# Reading a minibinder interface on a STAS/SEC14 domain protein

The target is a STAS/SEC14 domain-containing protein from Burkholderiales, and the sequence used here may be a single domain of it.

Target sequence: MTVSVSFEEGNLVVIRGSGELKRDEVDQTKRQIYNYILANGPIYMLILIDEAFKSFEAFASWEDIEEDAVIQPNVKRLALVGDLRWRDQALLFLITAVASFQIEYFKPEQEEFARVWLLASAG

The site centres on a helical stretch of the target carrying hydrophobic Leu91, Leu92, Phe93 and Ile95, flanked by polar Asp88, Gln89 and Thr96. Nearby lie an acidic loop around Glu66, another loop bearing Phe101, and a strand containing Ile103.

The binder has 63 residues and meets this site with its second and third helices.

Starting sequence: SEEEYVEMIRELLKYGPLSEARRMLKKLWVEVEKSSEEDDEEDEEIEAVLRELARELIEKIRQ

Modelled complex:
């Protein structure tokens, strides 16, 4: 399995990517997130890029998220965690999925900071 | 050519629109990944340029 999704407390959606992510697996994940939002409301999104990750092919399909009238406006913050070699490409592909101030990229050892940042709220 | 594409992206980063620069940069990056070969020095050079352009674009969008 190259993509998995899990749902955690506080409407936190965690996506794990490894190896070569495939378009059909990304599309399935998007449908799960879509249904979750309909049932639970707006979400926080954490994307974990595994050390075995090899290909941005799945990120090429991320444009469909930008056009999804339900997912895009319902992502409050998006954090990515992964090797810095992927930072620029990941941000390039995802920066318009949420407001530019609500997306950040963290190093692998910073996952706990990413989770704190992602769930930090004024309210 | 890749060089001509890069120069068009640089011009769009300077004079706009940034959305077109992003669209072209994403498209070029996908094509580079599709054609990339391991240990190809030329592929490494173009990827470094793509990262540079992406950083510049992200900085301009966040301003």
């Amino acid at each position: 399995m190259t993509v998995s999704v899990s749902f955690e407390e506080g409407n936190l959606v965690v996506i794990r990517g490894s190896g070569e992510l495939k378009r059909d697996e990304v599309d399935q994940t998007k449908r799960q997130i879509y249904n979750y939002i309909l049932a639970n409301g707006p979400i926080y999104m954490l994307i974990l890029i595994d050390e075995a990750f090899k290909s941005f092919e799945a990120f090429a399909s991320w444009e469909d998220i930008e056009e999804d009238a339900v997912i895009q406006p319902n992502v409050k913050r998006l954090a990515l965690v992964g090797d810095l070699r992927w930072r620029d490409q990941a941000l390039l592909f995802l920066i318009t999925a949420v407001a530019s101030f609500q997306i950040e990229y963290f190093k692998p050892e910073q996952e706990e900071f990413a989770r704190v940042w992602l769930l930090a709220s004024a309210g | 050519s890749e060089e001509e594409y890069v120069e068009m992206i640089r011009e769009l980063l300077k004079y706009g629109p940034l959305s077109e620069a992003r669209r072209m940069l994403k498209k070029l990056w996908v094509e580079v990944e599709k054609s990339s070969e391991e240990d190809d020095e030329e592929d490494e050079e173009i990827e470094a340029v793509l990262r540079e352009l992406a950083r510049e674009l992200i900085e301009k969008i966040r301003q």

Every structure and every verdict on binding below comes from computation, not from experiment. Each design is made from the best one so far, called the incumbent, and compared with it. Replacements are always in the binder.

## The hydrophobic centre and the scaffold

Q: Design 1 is R22K+L25A, both in helix 2. Binder Arg22 forms a salt bridge with target Glu66 and hydrogen bonds with Thr96 and the backbone of Leu92 and Phe93. Binder Leu25 rests against Leu92. What happens?

A: The pair is predicted to be strongly deleterious, and no reliable binding arrangement emerges. Lysine keeps the charge but lacks arginine's branched hydrogen-bonding group, while alanine offers much less hydrophobic surface than leucine. Either change could be responsible.

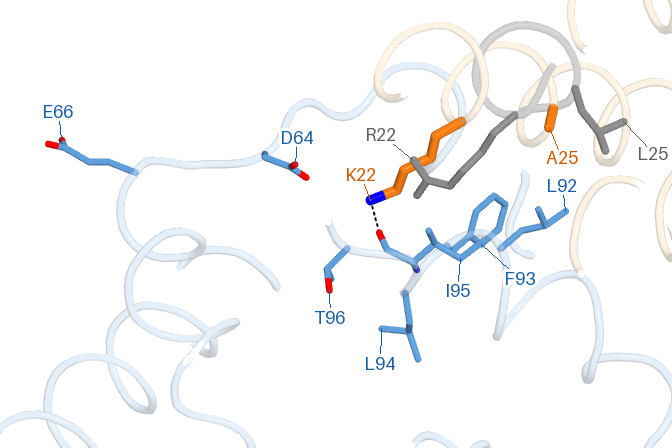
R22K+L25A near target Glu66, Leu92, Phe93 and Thr96, with old side chains in gray, new ones in orange and target residues in blue. Here and below, any dashes link polar atoms that lie close in one sampled model; the discussion ignores those that don't recur across predictions.

Q: Design 2 is I61L, in helix 3, where binder Ile61 lies against target Ile95 and Ser100. How does its isomer fare?

A: This design is expected to be a stronger binder and becomes the incumbent, carrying I61L forward. Leu61 keeps the Ile95 contact and meets target Phe101 in place of Ser100. Branching farther from the backbone may help it reach the aromatic ring. Elsewhere, binder Val30 and Lys34 engage target Glu57, and binder Arg51 bonds to the backbone of target Arg85, so the gain may be partly indirect.

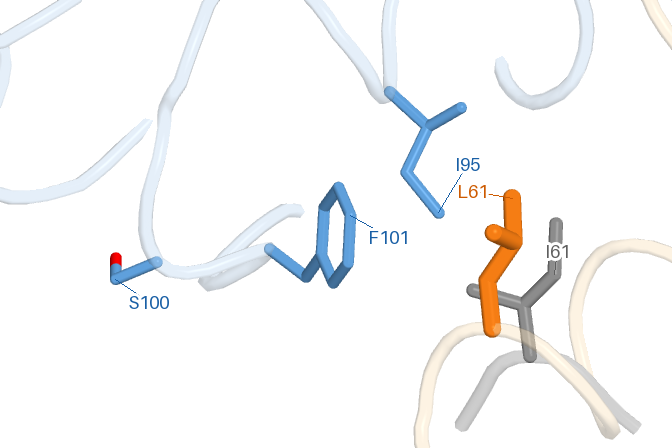
I61L beside target Ile95, Ser100 and Phe101.

Q: Design 3 is I9V. Binder Ile9, in helix 1, has no consistent contact with the target. What does shortening it do?

A: The replacement is predicted to be neutral, and the incumbent stays. Val9 has no consistent contact either, and the scaffold presumably tolerates one carbon fewer.

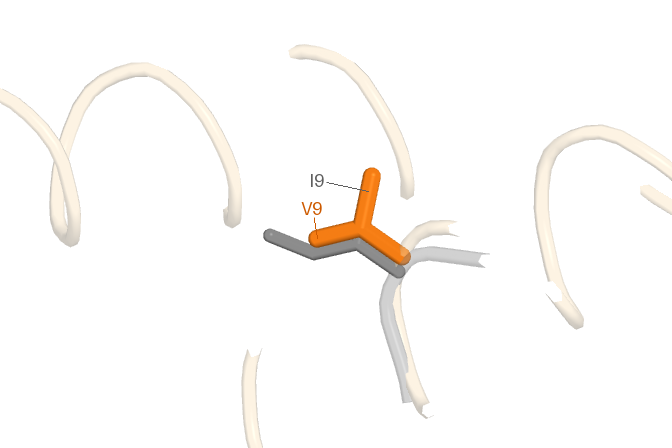
I9V, with no target residue near enough to draw.

## Around target Leu92 and the Ile103 strand

Q: Design 4 is L25E+R62M. Binder Leu25 contacts target Leu92, and binder Arg62, at the end of helix 3, hydrogen-bonds to the backbone of target Ile103. What is the result?

A: A much weaker binder is expected. Glu25 still reaches Leu92, while Met62 lies against target Ile95 and Ile103 without the hydrogen bond. Binder Arg51 also loses its polar links to target Arg85 and Asp88. A charge beside a hydrophobic residue and a lost backbone bond are both plausible costs.

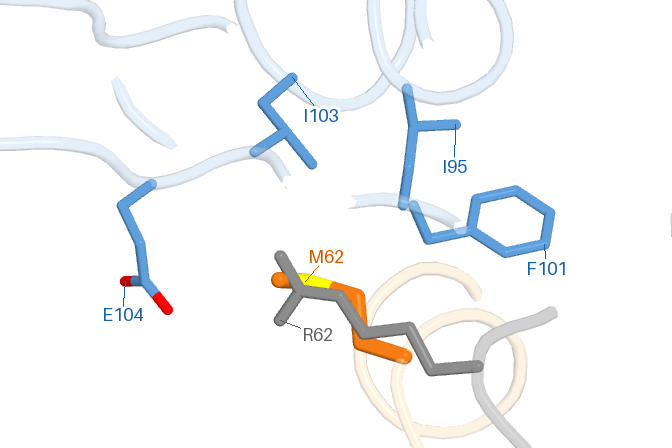
R62M with target Ile95, Phe101, Ile103 and Glu104.

Q: Design 5 is R55I+R62Y. Binder Arg55, in helix 3, forms a salt bridge with target Asp88 but also sits near positively charged target Arg87. Binder Arg62 bonds to the Ile103 backbone. What follows from exchanging both arginines?

A: The predicted effect is severely deleterious, leaving no trustworthy placement of the binder. Isoleucine cannot pair with Asp88, and a rigid tyrosine may be unable to reproduce the backbone bond. Any relief of repulsion from Arg87 appears insufficient to compensate.

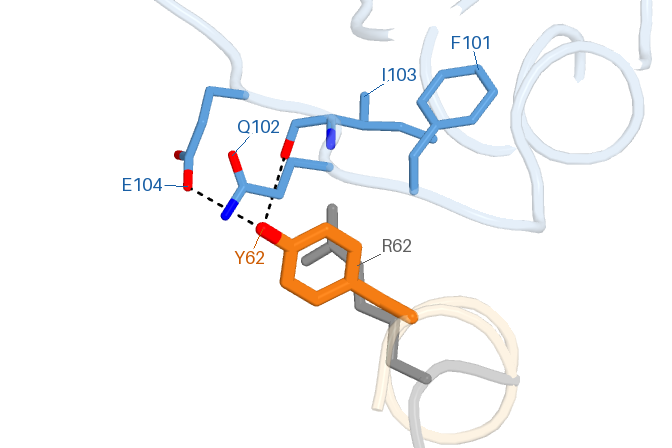
R62Y alongside target Phe101, Gln102, Ile103 and Glu104.

Q: Design 6 is L25Y+L57F. Binder Leu25 sits against target Leu92, which binder Leu57 only grazes from helix 3. How do aromatic rings do here?

A: This design is expected to be a far weaker binder. Its position on the target is too uncertain to assign contacts. The larger side chains may crowd Leu92 or disturb the fit between the binder's own helices.

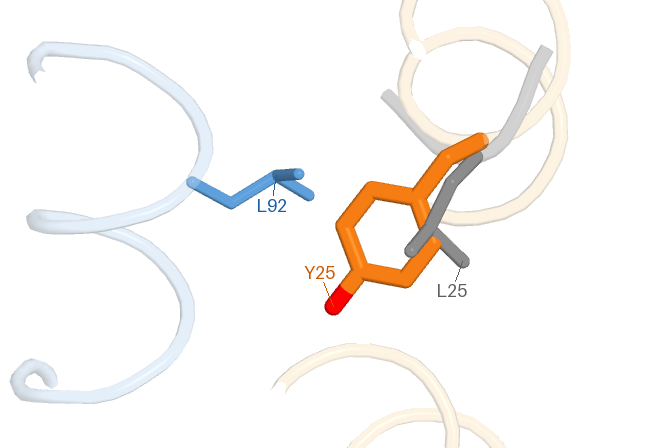
L25Y near target Leu92, with the variant superimposed on the earlier design's pose.

Q: Design 7 is I58V+R62Q. Binder Ile58, in helix 3, contacts target Leu91 and Ile95, and binder Arg62 bonds to the Ile103 backbone. What do the shorter side chains bring?

A: Together they are predicted to be beneficial, and both join I61L in the new incumbent. Val58 retains the hydrophobic contacts, Gln62 hydrogen-bonds to the backbone of target Phe101 as well as Ile103, and binder Ala54 now meets Leu92. An amide can both donate and accept hydrogen bonds, which probably suits exposed backbone, although neither replacement can be credited alone.

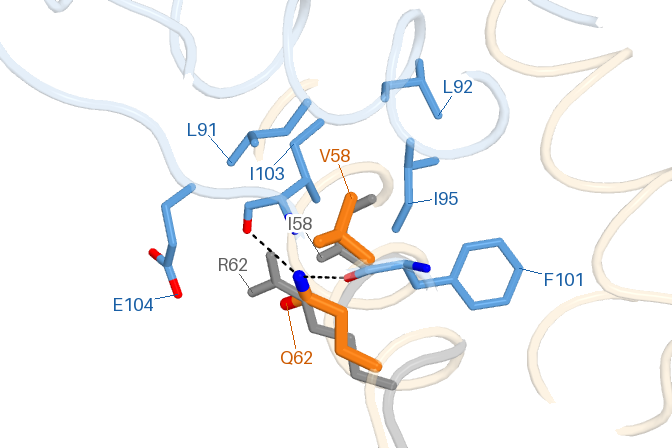
I58V+R62Q among target Leu91, Ile95, Phe101 and Ile103.

## The acidic flank

Q: Design 8 is R22Q+L57V. Binder Arg22 now pairs with target Glu66 and Glu67, besides bonding to Thr96 and the backbone of Leu92 and Phe93. Binder Leu57 just brushes Leu92. How does the design compare?

A: It is expected to bind about as well, and is not adopted. Gln22 gives up the salt bridges and the Phe93 bond but keeps hydrogen bonds to Leu92 and Thr96, while Val57 settles against Leu92. Either the salt bridges add little or the valine offsets their loss.

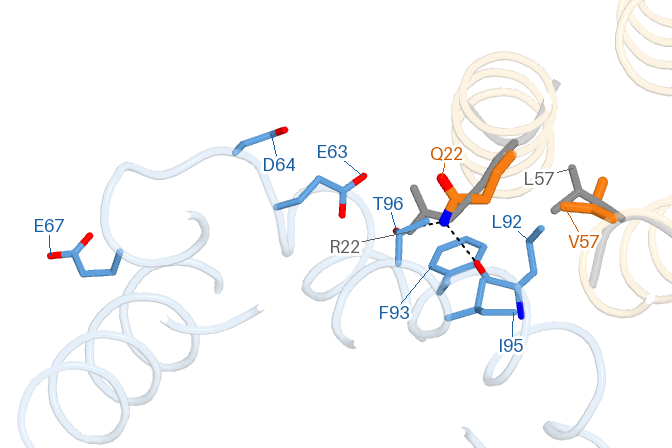
R22Q+L57V with target Glu67, Leu92, Phe93 and Thr96.

Q: Design 9 is K34R. Binder Lys34, in helix 2, lies along target Glu57. Does the kind of positive side chain matter?

A: The change is predicted to be neutral, so lysine stays. Arg34 makes only glancing contact with Glu57, suggesting a peripheral position where either residue serves.

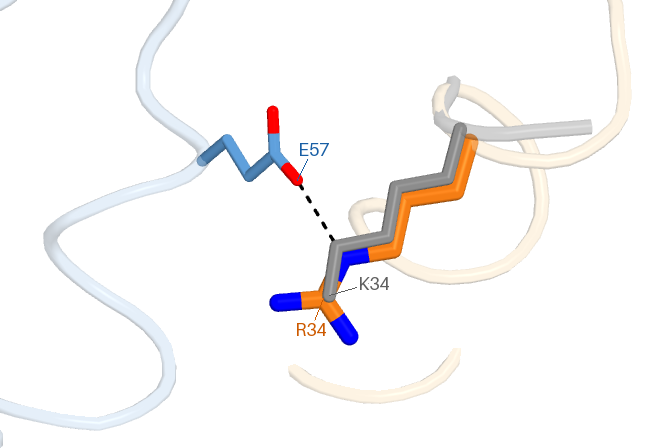
K34R next to target Glu57.

## The target's exposed backbone

Q: Design 10 is Q62L. Binder Gln62 hydrogen-bonds to the backbone of target Phe101 and Ile103. What does a nonpolar residue of similar size do?

A: Leucine is predicted to be strongly deleterious. It touches target Ile95 and Phe101, but its side chain cannot hydrogen-bond. Salt bridges from binder Arg22 and Lys26 to the acidic loop also disappear. With just one replacement made, this suggests that Gln62 helps seat the whole binder.

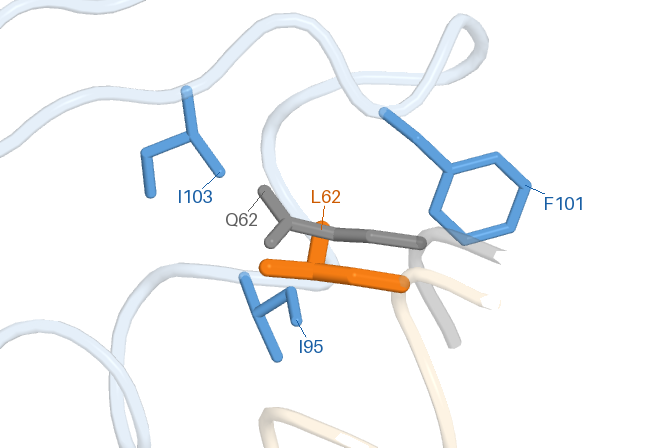
Q62L beside target Ile95, Phe101 and Ile103.

Q: Design 11 is Q62W, replacing the same backbone-bonding glutamine with a large ring. What is the outcome?

A: Again, a much weaker binder is expected. Trp62 leans on target Ile95 and Ile103 without bonding to the backbone, and the same distant salt bridges vanish. Extra hydrophobic surface apparently cannot substitute for well-placed polar atoms.

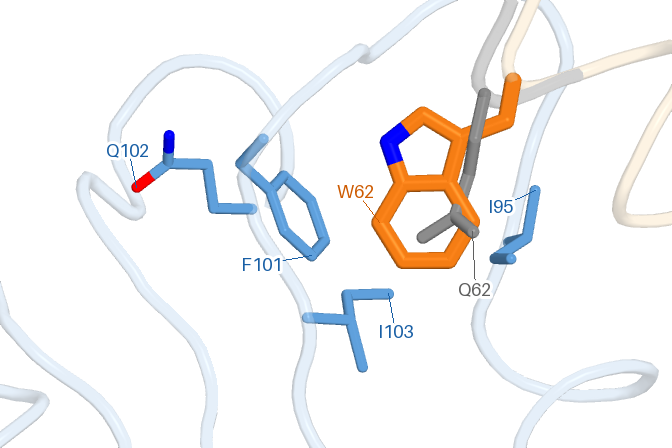
Q62W with target Ile95, Phe101, Gln102 and Ile103.

Q: Design 12 is R22Q alone. Binder Arg22 links target Glu66 and Glu67 with Thr96 and the backbone of Leu92 and Phe93. What happens with Leu57 left in place?

A: The predicted effect is neutral, and the incumbent keeps arginine. Gln22 again bonds to Thr96 and the Leu92 backbone, so it needs no help from Val57. These hydrogen bonds may matter more than the charge, although a regained salt bridge between binder Arg51 and target Asp88 could also compensate.

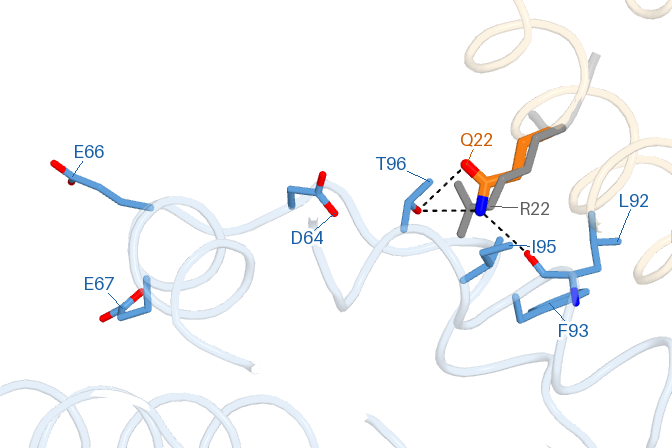
R22Q near target Glu66, Glu67, Leu92 and Thr96.

## Along the target's central helix

Q: Design 13 is W29T+Q62F. Binder Trp29, in helix 2, covers target Asp88, Gln89 and Leu92, while binder Gln62 holds the backbone of Phe101 and Ile103. How does this pair fare?

A: It is predicted to be highly deleterious. Thr29 contacts target Phe56 and Phe93 instead, Phe62 meets Ile95, and binder Arg22 lets go of Thr96, suggesting a shifted binder. Losing Gln62 could explain the result by itself, so the cost of W29T is unknown.

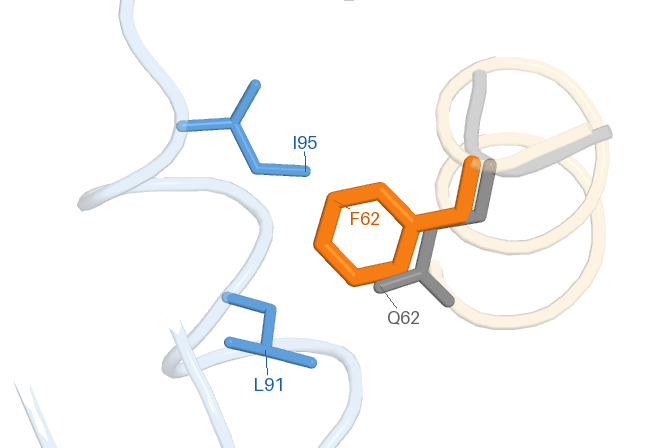
Q62F near target Leu91 and Ile95, with the old binder superimposed on the new pose.

Q: Design 14 is L25V+W29Q. Binder Leu25 and Trp29 both touch target Leu92, and the tryptophan extends over Asp88 and Gln89. What is the effect?

A: Binding is expected to be far weaker, with no dependable arrangement of the complex. Both replacements remove hydrophobic surface around Leu92, a likely cause, but their shares cannot be separated.

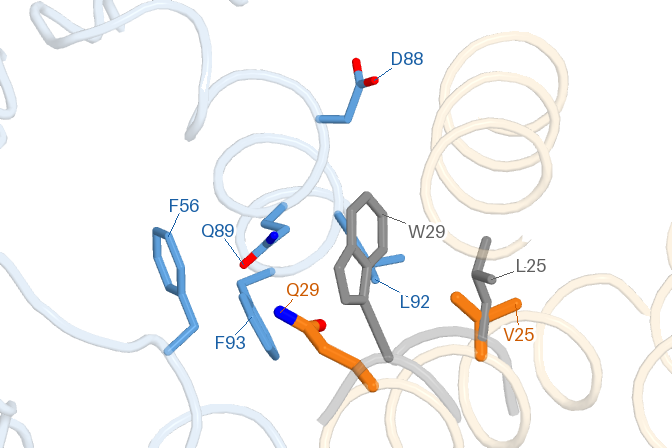
L25V+W29Q with target Asp88, Gln89, Leu92 and Phe93.

Q: Design 15 is L57F+V58E. Binder Leu57 skims target Leu92, and binder Val58 nestles against Leu91 and Ile95. What do a ring and an acid do here?

A: The combination is predicted to be strongly deleterious. Phe57 makes fuller contact with Leu92, but Glu58 leaves the hydrophobic patch to pair with target Arg87, close to negatively charged Asp88. Binder Arg22 also loses its bonds to Glu66, Glu67 and Thr96 while finding other partners. The new salt bridge at position 58 may not repay the lost packing and added repulsion, though Phe57 could contribute too.

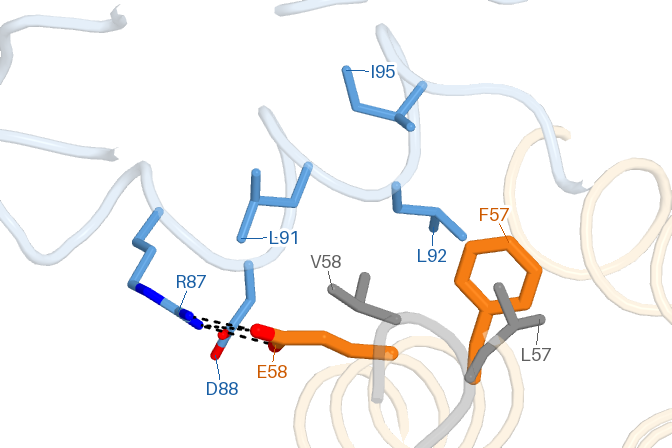
L57F+V58E among target Arg87, Asp88, Leu91, Leu92 and Ile95.

## The edges of the interface

Q: Design 16 is V30I. Binder Val30, in helix 2, contacts target Glu57, Ala60 and Phe93. What does an added carbon do?

A: Predicted binding is about the same, and valine is retained. Ile30 touches Glu57 and Phe93 but no longer Ala60. There seems to be room for the larger residue, with no reward for it.

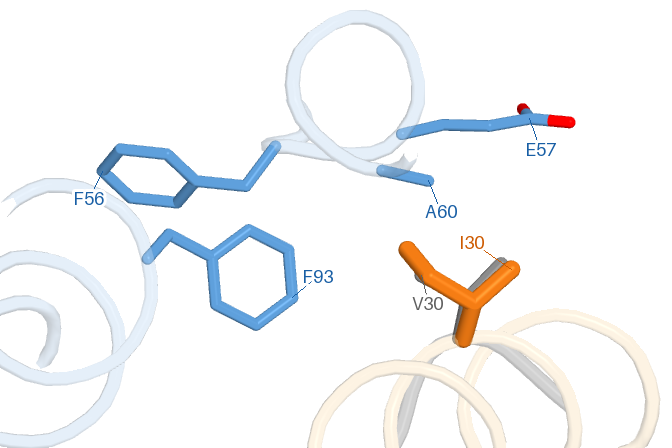
V30I beside target Phe56, Glu57, Ala60 and Phe93.

Q: Design 17 is E33K+Q62M. Binder Glu33, in helix 2, hydrogen-bonds to target Gln89, and binder Gln62 to the backbone of Phe101 and Ile103. What results?

A: This is expected to be a much weaker binder. Lys33 lies against target Glu57 and Met62 against Ile95, with the original hydrogen bonds gone. The outcome resembles those of other nonpolar residues at position 62, so it says little about the charge reversal.

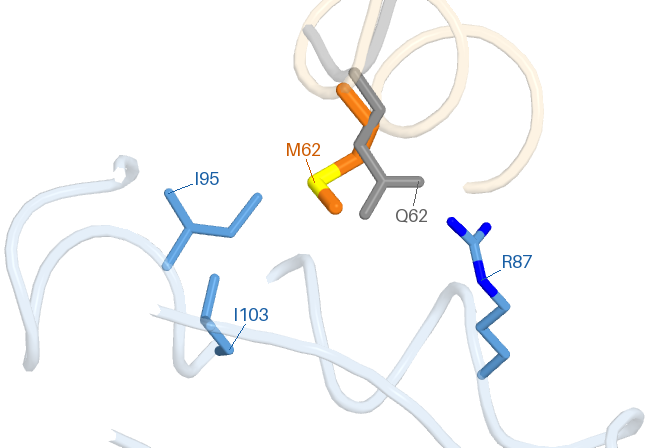
Q62M near target Arg87, Ile95 and Ile103, with the old binder overlaid on the new pose.

Q: Design 18 is E33Q. Binder Glu33 hydrogen-bonds to target Gln89. What follows when its acid becomes an amide?

A: The replacement is predicted to be neutral and is not carried forward. Gln33 preserves the bond to Gln89, suggesting that a negative charge is unnecessary here.

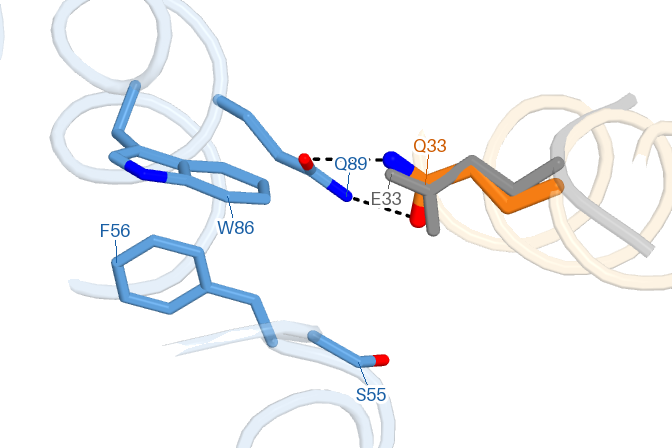
E33Q with target Ser55, Phe56, Trp86 and Gln89.

Q: Design 19 is R55K+Q62N. Binder Arg55 forms a salt bridge with target Asp88, and binder Gln62 bonds to the backbone of Phe101 and Ile103. How do their close chemical relatives perform?

A: A large deleterious effect is predicted. Lys55 touches Asp88 without the salt bridge, and Asn62 loses the backbone bonds and scarcely reaches target Ile95. Both side chains are shorter than those they replace, so inadequate reach at either position is a plausible cause.

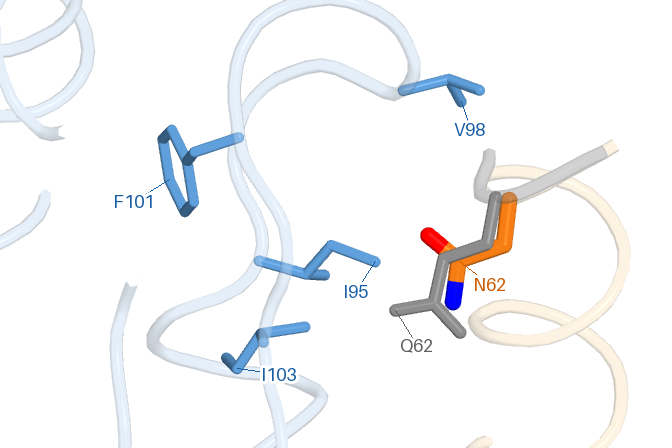
Q62N beside target Ile95, Val98, Phe101 and Ile103.

## The whole interface

The best design overall is design 7, which carries I58V+I61L+R62Q. It is expected to be a stronger binder than the starting design, and its interface is modelled with confidence.

Final sequence: SEEEYVEMIRELLKYGPLSEARRMLKKLWVEVEKSSEEDDEEDEEIEAVLRELARELVEKLQQ

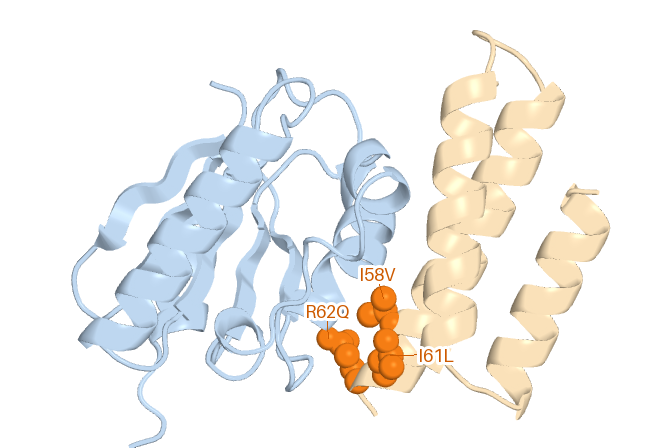
The final complex, with the target in pale blue, the binder in pale orange and side chains that differ from the start as orange spheres.

The predictions favor a hydrophobic centre: binder Leu25 and Trp29 around target Leu92, Val58 against Leu91 and Ile95, and Leu61 against Ile95 and Phe101. They disfavor designs that shrink, enlarge or charge position 25, shrink position 29, or put an acid at 58, although all that evidence comes from paired replacements.

Around this centre, they favor polar side chains long enough to reach their partners. The clearest case is binder Gln62, which bonds to the backbone of target Phe101 and Ile103. Leucine or tryptophan there is enough to weaken predicted binding greatly, and paired designs containing methionine, phenylalanine, tyrosine or asparagine there also fare badly. Binder position 22 accepts arginine or glutamine, each bonding to target Thr96 and the Leu92 backbone. Keeping binder Arg55 opposite target Asp88 looks prudent, though it is never replaced alone.

Conservative replacements at binder positions 9, 30, 33 and 34 make little predicted difference. The main thing the predictions warn against is trading hydrogen bonds with the target's backbone for extra hydrophobic contact.